The binder, a nanobody, covered a surface formed by a helix, the neighbouring loop and strand, and part of a strand near the N terminus of its target, a type II toxin-antitoxin system RelE/ParE family toxin from Pantoea. None of these binders was made or assayed, so all structures and outcomes are computed.

Target sequence: MAVRVFIEKGYNKDRKKSQITDTQLYLLAEDVIANPHRGALGGGVYKRRIELSSGTSGGARTVIFYHHDDNVFYYDGWEKNQVGQSGQEIPPDLLSAYKIQSKVYKNQTVKQRTIDIKSKDLVEIILTKPENTDG

Starting nanobody: QVQLVESGGGLVQSGDSLRLSCTASGRNLTFNLMGWYRQAPGKRRELVADITYVGEETYADSVKGRFTISRDNTKDTVYLQMNSLKPEDTAVYYCNALASSDDDDYWGKGTQVTVSS

Backbone model:
């Protein structure tokens, strides 16, 4: 059955600047579901790697929320070359904030999520329209 | 480019039913949210019901239990079954659709529903 994939609006802007496609995000979401130990940071928070079409060294990283249901949320990300010297990519305070937000999304009602979709605070990726894939 | 076309409005009596439909045409887009709004004379446009691509429904309190939203993703069509109509339901009903690929919402031109007492 199809996974549901959501992107927080701030990351949606960032990933578009990095030319990360809907297809890449959808496929990675399926991989998170299939391999839920890879990149796990606890609290339903995951750090995963995305290859960039530009060939940028080290690719990009993204922060994903997943709680073993059908919903995958992309919340944050950065290109590897944008991280300062030796600094921790996800400091403890930031990880704590991610875990709080991960729980907020997990606990959303249908109405609350539909409000976020309407306001475009969350954007849902849908790739399952066959007549568009073949032309 | 994208056009939303409503149908099914009309004049009915209190207690009657109507079924509205709205079909998107033009570009072959995927709509993650489709819905119905209404506007009575002298009032603000208000949400009636929304439905997500996977079928999750949301209703205004004033229509819960009387109206049912549904959609057919193969036809890019959203429906509103309106039962037990009241004079307070009199309004122009507008179709609305949101595509994840576009920043802007799409709106229909509206269909008049008039419920006489």
């Amino acid at each position: 059955m199809a996974v549901r994939v959501f992107i927080e609006k701030g990351y949606n802007k960032d990933r578009k600047k990095s030319q990360i496609t809907d297809t890449q995000l959808y496929l990675l979401a399926e991989d998170v579901i299939a391999n839920p130990h890879r990149g796990a940071l606890g609290g339903g928070v995951y750090k995963r790697r995305i290859e960039l079409s530009s060939g940028t060294s080290g690719g990009a990283r993204t922060v994903i929320f997943y709680h073993h249901d059908d919903n995958v949320f992309y919340y944050d990300g950065w290109e590897k070359n944008q991280v300062g010297q030796s600094g921790q990519e996800i400091p403890p305070d930031l990880l704590s904030a991610y875990k709080i937000q991960s729980k907020v999304y997990k606990n959303q009602t249908v109405k609350q999520r539909t409000i976020d979709i309407k306001s475009k605070d969350l954007v849902e990726i849908i790739l399952t329209k066959p007549e568009n894939t073949d032309g | 480019q994208v056009q939303l076309v409503e149908s099914g409005g009309g004049l009915v009596q209190s207690g009657d039913s109507l079924r509205l439909s709205c079909t998107a045409s033009g570009r072959n887009l995927t709509f993650n949210l489709m819905g119905w709004y209404r506007q009575a004379p002298g009032k603000r446009r208000e949400l009636v019901a929304d439905i997500t691509y996977v079928g999750e429904e949301t209703y205004a309190d004033s229509v819960k239990g009387r109206f049912t939203i549904s959609r057919d993703n193969t036809k890019d069509t959203v429906y509103l079954q309106m039962n037990s109509l009241k004079p307070e339901d009199t309004a122009v009903y507008y179709c609305n659709a949101l595509a994840s690929s576009d920043d802007d919402d799409y709106w229909g031109k509206g269909t008049q529903v008039t419920v006489s007492s």

Numbering runs sequentially along each chain and follows no antibody scheme. On the target, the helix presented V110, K111, R113, T114, I117 and K118, followed by K120, E124 and I126, with R4 nearby. Each variant carried replacements in the binder and was compared with the reference, the best design up to that point.

## Variant 1: T58V/L98F

T58 in CDR2 had rested against target K111, and L98 in CDR3 against target K118. The pair was predicted to improve binding and became the reference. V58 added target V110 to its contacts, while F98 lay against target I117 and K120. Extra nonpolar contact probably helped, though neither replacement was tried alone.

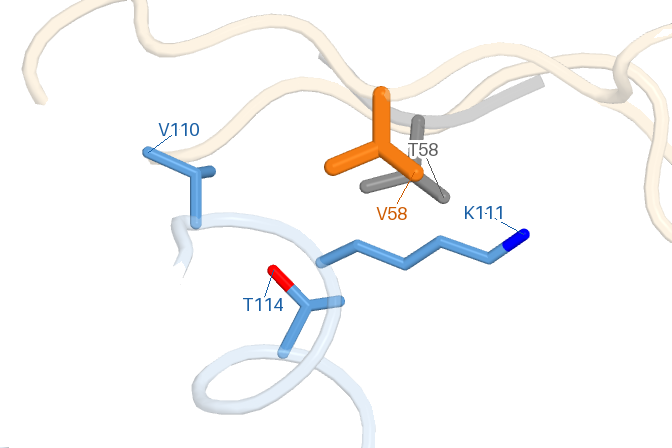
T58V beside target V110, K111 and T114, with the old side chain gray, the new one orange and target residues blue. Here and below, any dashes link polar atoms that lie close in one sampled model; only those that persist from model to model count as bonds in the text.

## Variant 2: Y59F/F98Y

Y59 in CDR2 had grazed target K111, and F98 had met target I117 and K120. This variant came out far behind in the prediction. F59 made no lasting contact, and Y98 kept only I117. Binder D103 gained a salt bridge to target K120, so the contacts did not readily explain so large a drop.

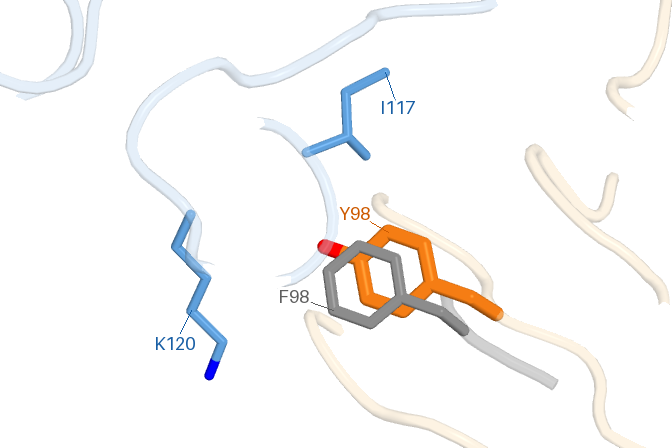
F98Y with target I117 and K120.

## Variant 3: L33N/F98Y

L33 in CDR1 had nestled against target T114 and K118, with F98 close by on target I117 and K120. The modelled interaction got much weaker, and the binder could not be placed reliably. Both replacements added polarity, which may have suited this patch poorly.

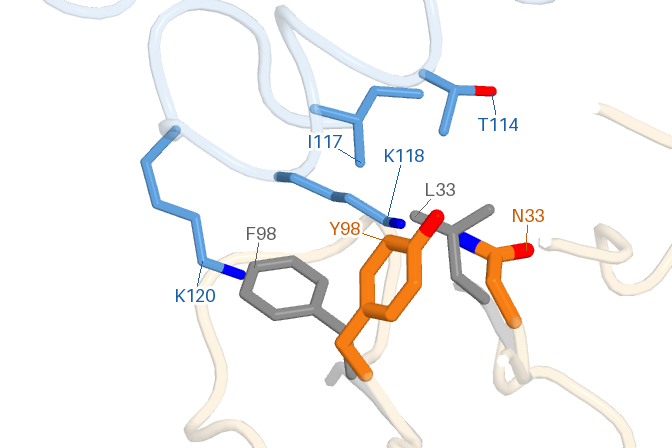
L33N/F98Y near target T114, I117, K118 and K120.

## Variant 4: L33Q/D50Y

Both old residues had touched target K118, L33 through packing and D50 in CDR2 through a salt bridge. By the model, the variant was far less likely to bind. No dependable complex emerged, plausibly because the lysine lost a nonpolar neighbour and a countercharge together.

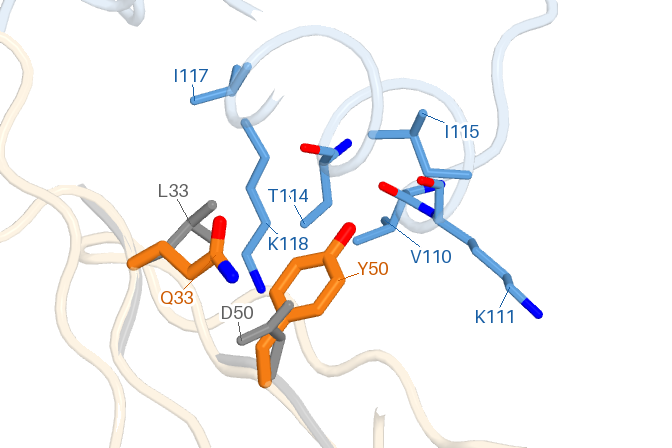
L33Q/D50Y laid onto the reference pose, by target V110, K111, T114, I115, I117 and K118.

## Variant 5: T30N/E56D

T30 in CDR1 had leaned on target I126 and T128. E56 in CDR2 had formed salt bridges with target R4 and R113 and touched V110. The replacements were expected to reduce affinity sharply, and the pose became uncertain. The shorter aspartate may have failed to reach both arginines, but T30N could also have been responsible.

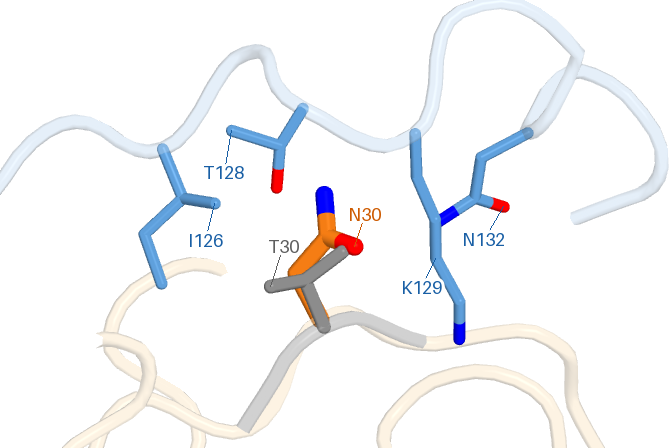
T30N near target I126, T128, K129 and N132.

## Variant 6: L33R/F98R

L33 and F98 had together covered target T114, I117, K118 and K120. The arginine pair was predicted to impair binding severely. The model settled on no clear arrangement, perhaps because the new positive charges faced an already basic surface.

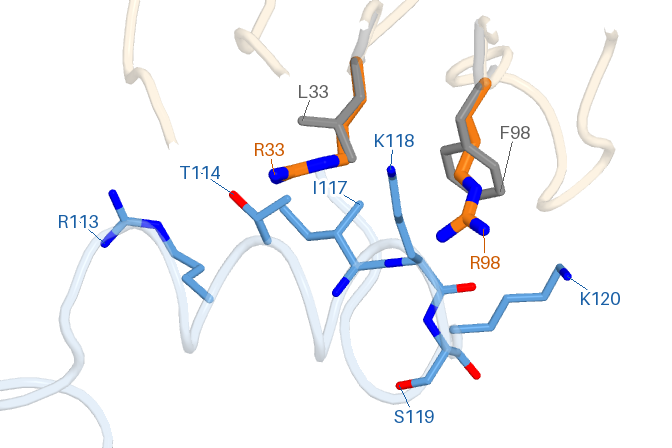
L33R/F98R overlaid on the reference pose, with target R113, T114, I117, K118, S119 and K120.

## Variant 7: F31V

F31 in CDR1 had made no persistent contact with the target. Valine came out behind in the prediction. It made no lasting contact either, although binder N32 now touched target I126. The contacts left the result unexplained; the ring may have supported the loop's shape.

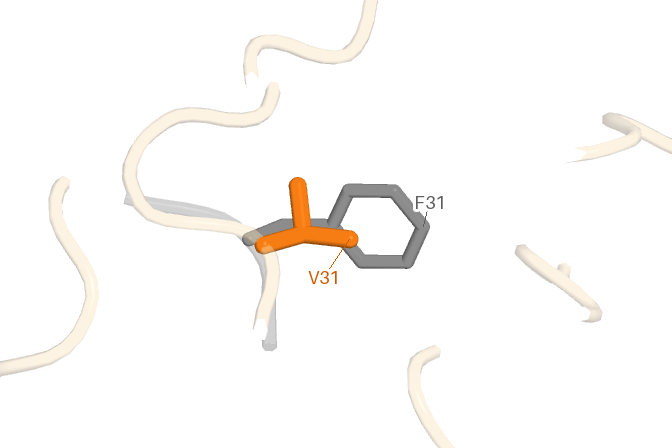
F31V, with no target residue close enough to be drawn.

## Variant 8: Y53H

Y53 in CDR2 had rested on target I126. With histidine the modelled interaction got stronger, and this variant became the reference. H53 kept I126 while also touching and hydrogen bonding to target E124. The pose shifted: binder F31 reached target I126 and T128, T30 left I126, and N32 lost a hydrogen bond to the E124 backbone. A compact ring able to donate a hydrogen bond apparently suited this mixed acidic and nonpolar spot.

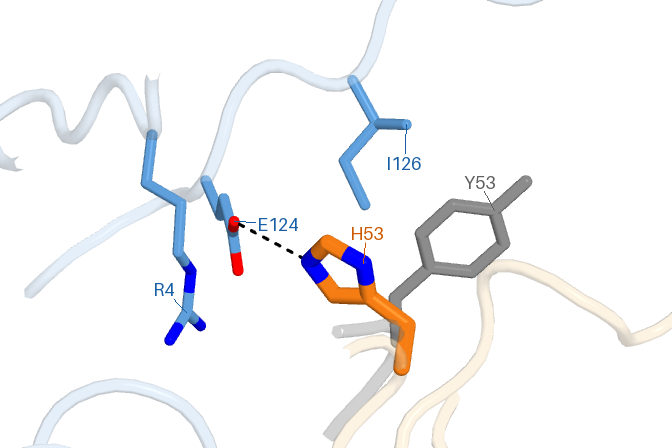
Y53H with target R4, E124 and I126.

## Variant 9: H53V

H53 had engaged target E124 and I126. Valine was expected to reduce affinity greatly. It retained only I126, and the pose moved again. Binder T30, N32 and S100 gathered on that isoleucine, while F31 lost its contacts and F98 left target K120. Nonpolar contact seemed a poor substitute for the ring and its hydrogen bond.

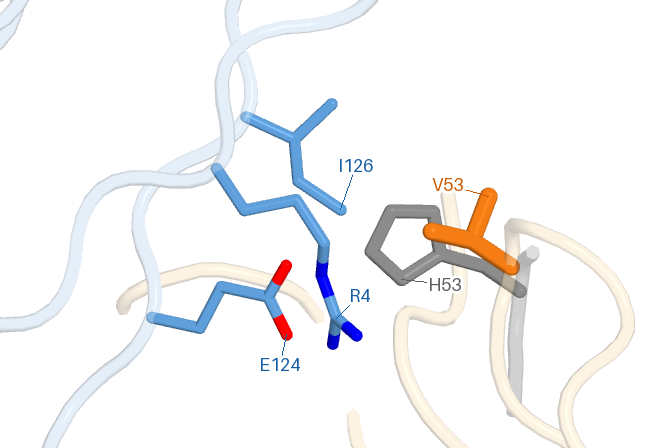
H53V with target R4, E124 and I126.

## Variant 10: L33A

L33 had sat against target T114 and K118. Alanine alone made the binder far less likely to bind, by the model, and left no trustworthy pose. A methyl group was probably too small to fill the space against the helix.

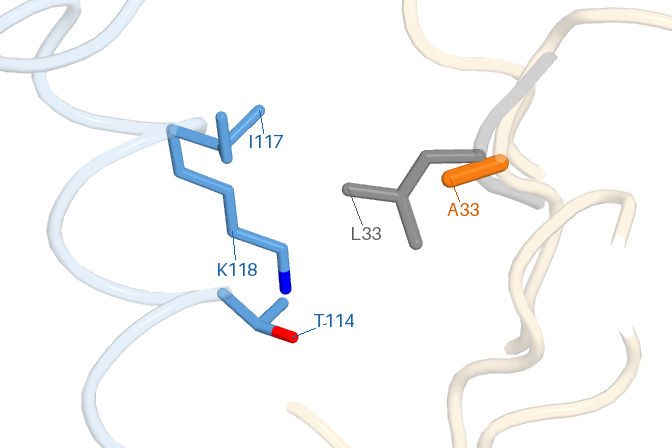
L33A superimposed on the reference pose, facing target T114, I117 and K118.

## Variant 11: L33I/A99G

L33 had contacted target T114 and K118, while A99 in CDR3 had only brushed target K120. This pair was expected to enhance affinity and was carried forward as the reference. I33 added target I117, and the G99 backbone hydrogen bonded to K120. Binder D105 gained a salt bridge to K120 and D50 packed against K118, while F98 gave up I117 and K120. Isoleucine's shape, glycine's flexibility or both may have allowed the better fit.

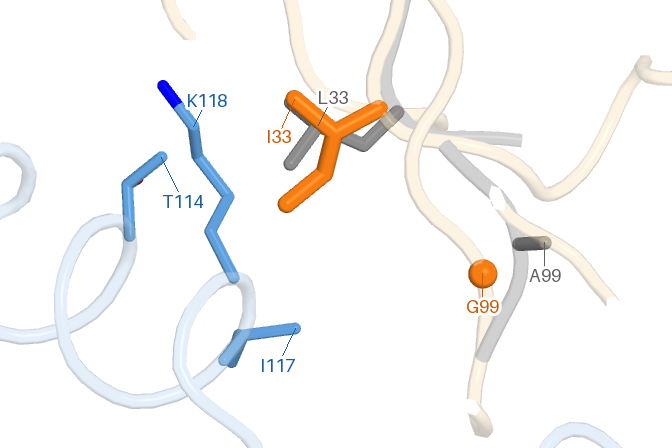
L33I/A99G with target T114, I117 and K118.

## Variant 12: T52N/H53I

T52 in CDR2 had skimmed target T114, and H53 had held target E124 and I126. The variant fell far behind in the prediction, with no reliable placement. Like valine, isoleucine could not supply the hydrogen bond to E124, a likely cost, though T52N may have contributed.

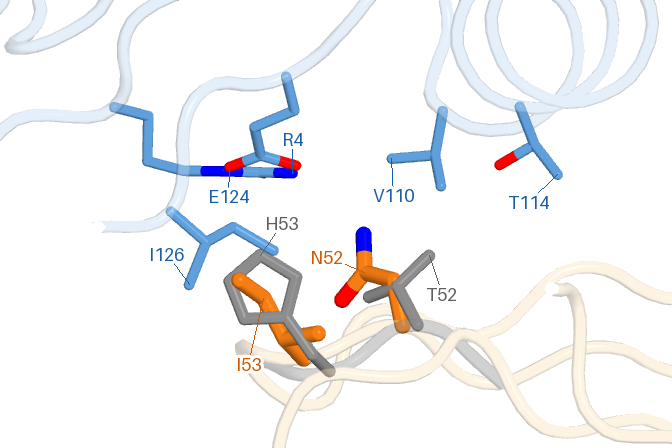
T52N/H53I near target R4, V110, T114, E124 and I126.

## Variant 13: F98Y/S100V

F98 now lay on target K118, and S100 in CDR3 had been at the fringe of target K120 and V123. The modelled interaction got much weaker. Y98 nevertheless touched target I117 and hydrogen bonded to K120 and the K118 backbone. V100 met target I117, E124 and I126, pairing backbone to backbone with E124, and binder D102 and D103 engaged K120. However, binder I33 lost target T114 and I117, and D50 stopped packing on K118, suggesting that the CDR3 gains cost a more valuable fit against the helix.

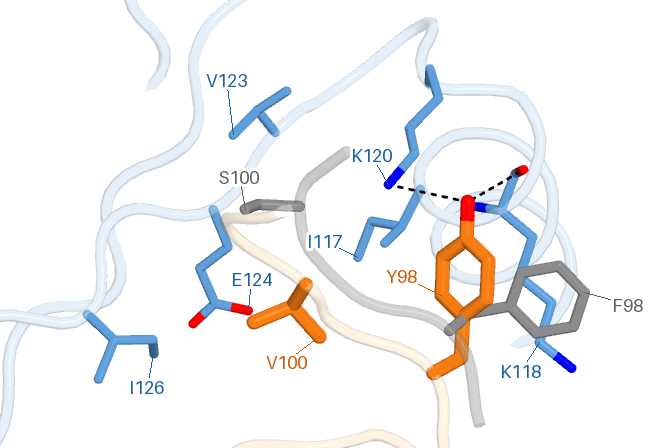
F98Y/S100V with target I117, K118, K120, V123, E124 and I126.

## Variant 14: H53E/D105W

H53 had hydrogen bonded to target E124, and D105 in CDR3 had formed a salt bridge with target K120. These replacements were predicted to impair binding badly, and no convincing complex formed. Glutamate may have repelled E124, while tryptophan removed a countercharge for K120.

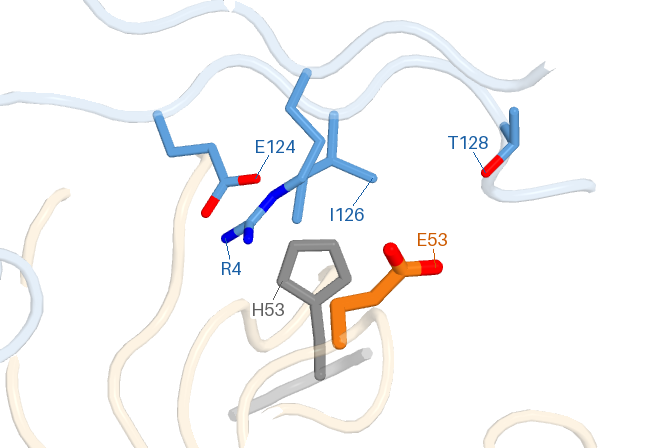
H53E near target R4, E124, I126 and T128.

## Variant 15: V54D

V54 in CDR2 had only lightly touched target R4. By the model, the aspartate variant was much less likely to bind. D54 did form a salt bridge with R4, so the contacts did not account for the loss. One possibility was that another acid close to binder E56 cost more than the bridge returned.

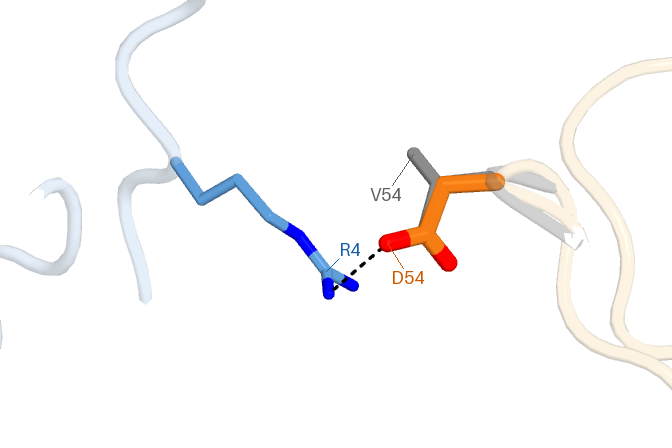
V54D beside target R4.

## Variant 16: D50Y/H53I

D50 had touched target T114 and paired with K118, while H53 had engaged target E124 and I126. The combination was expected to reduce affinity steeply, and its pose was unresolved. It removed the polar partners of both K118 and E124, and either loss might have been enough.

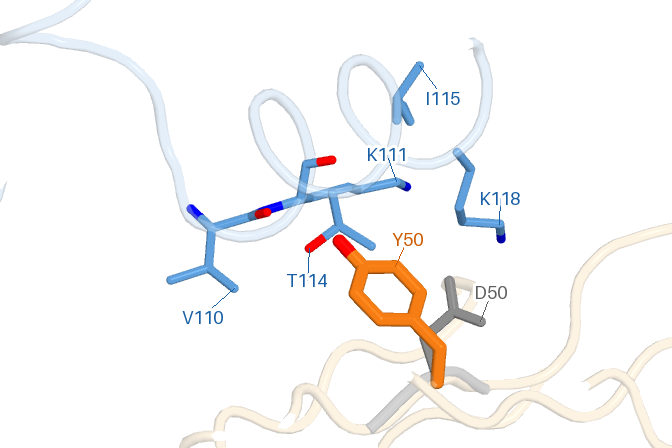
D50Y laid onto the reference pose, among target V110, K111, T114, I115 and K118.

## Variant 17: T52S/S101G

T52 had made marginal contact with target T114, as had S101 in CDR3 with target K120. The prediction put this variant far behind. S52 made no stable contact, and the G101 backbone hydrogen bonded to K120. Binder F98 regained target I117 and K120, and D102 paired with target K16. Meanwhile binder I33 lost target T114 and D105 lost its K120 salt bridge, losses that may have outweighed the gains.

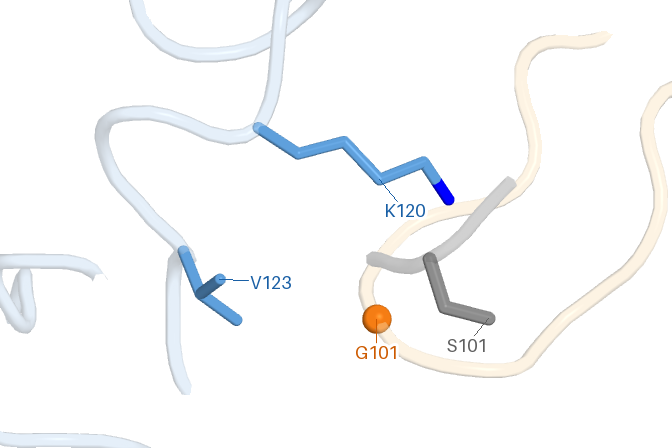
S101G with target K120 and V123.

## What the predictions favored

The best design overall was variant 11, carrying L33I/Y53H/T58V/L98F/A99G. It came out far ahead of the start in the prediction, with a confidently modelled interface.

Final nanobody: QVQLVESGGGLVQSGDSLRLSCTASGRNLTFNIMGWYRQAPGKRRELVADITHVGEEVYADSVKGRFTISRDNTKDTVYLQMNSLKPEDTAVYYCNAFGSSDDDDYWGKGTQVTVSS

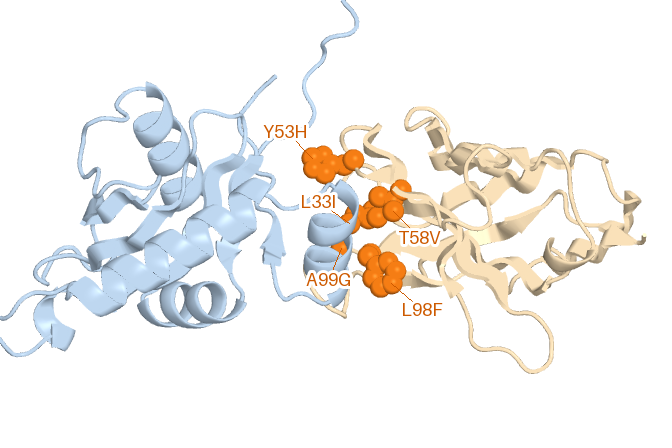
The final complex, with the target pale blue, the binder pale orange and side chains that differ from the start as orange spheres.

Against the target's helix, the predictions favored nonpolar binder side chains: isoleucine or leucine at 33 for T114 and K118, valine at 58 for V110 and K111, and phenylalanine at 98. The surrounding basic residues had acidic partners, with binder D50 (alongside Y37) at target K118, E56 at target R4 and R113, and D105 at target K120, which also met the G99 backbone. At target E124 and I126, histidine was preferred at binder position 53, with F31 also covering I126.

The clearest things to avoid were alanine at 33 and valine at 31 or 53, as well as aspartate at 54, each tried alone. Polar or charged residues at 33, tyrosine or arginine at 98, and changes to D50, E56 or D105 were disfavored only in combinations. The predictions favored keeping the fit around I33 and H53 over adding contacts elsewhere.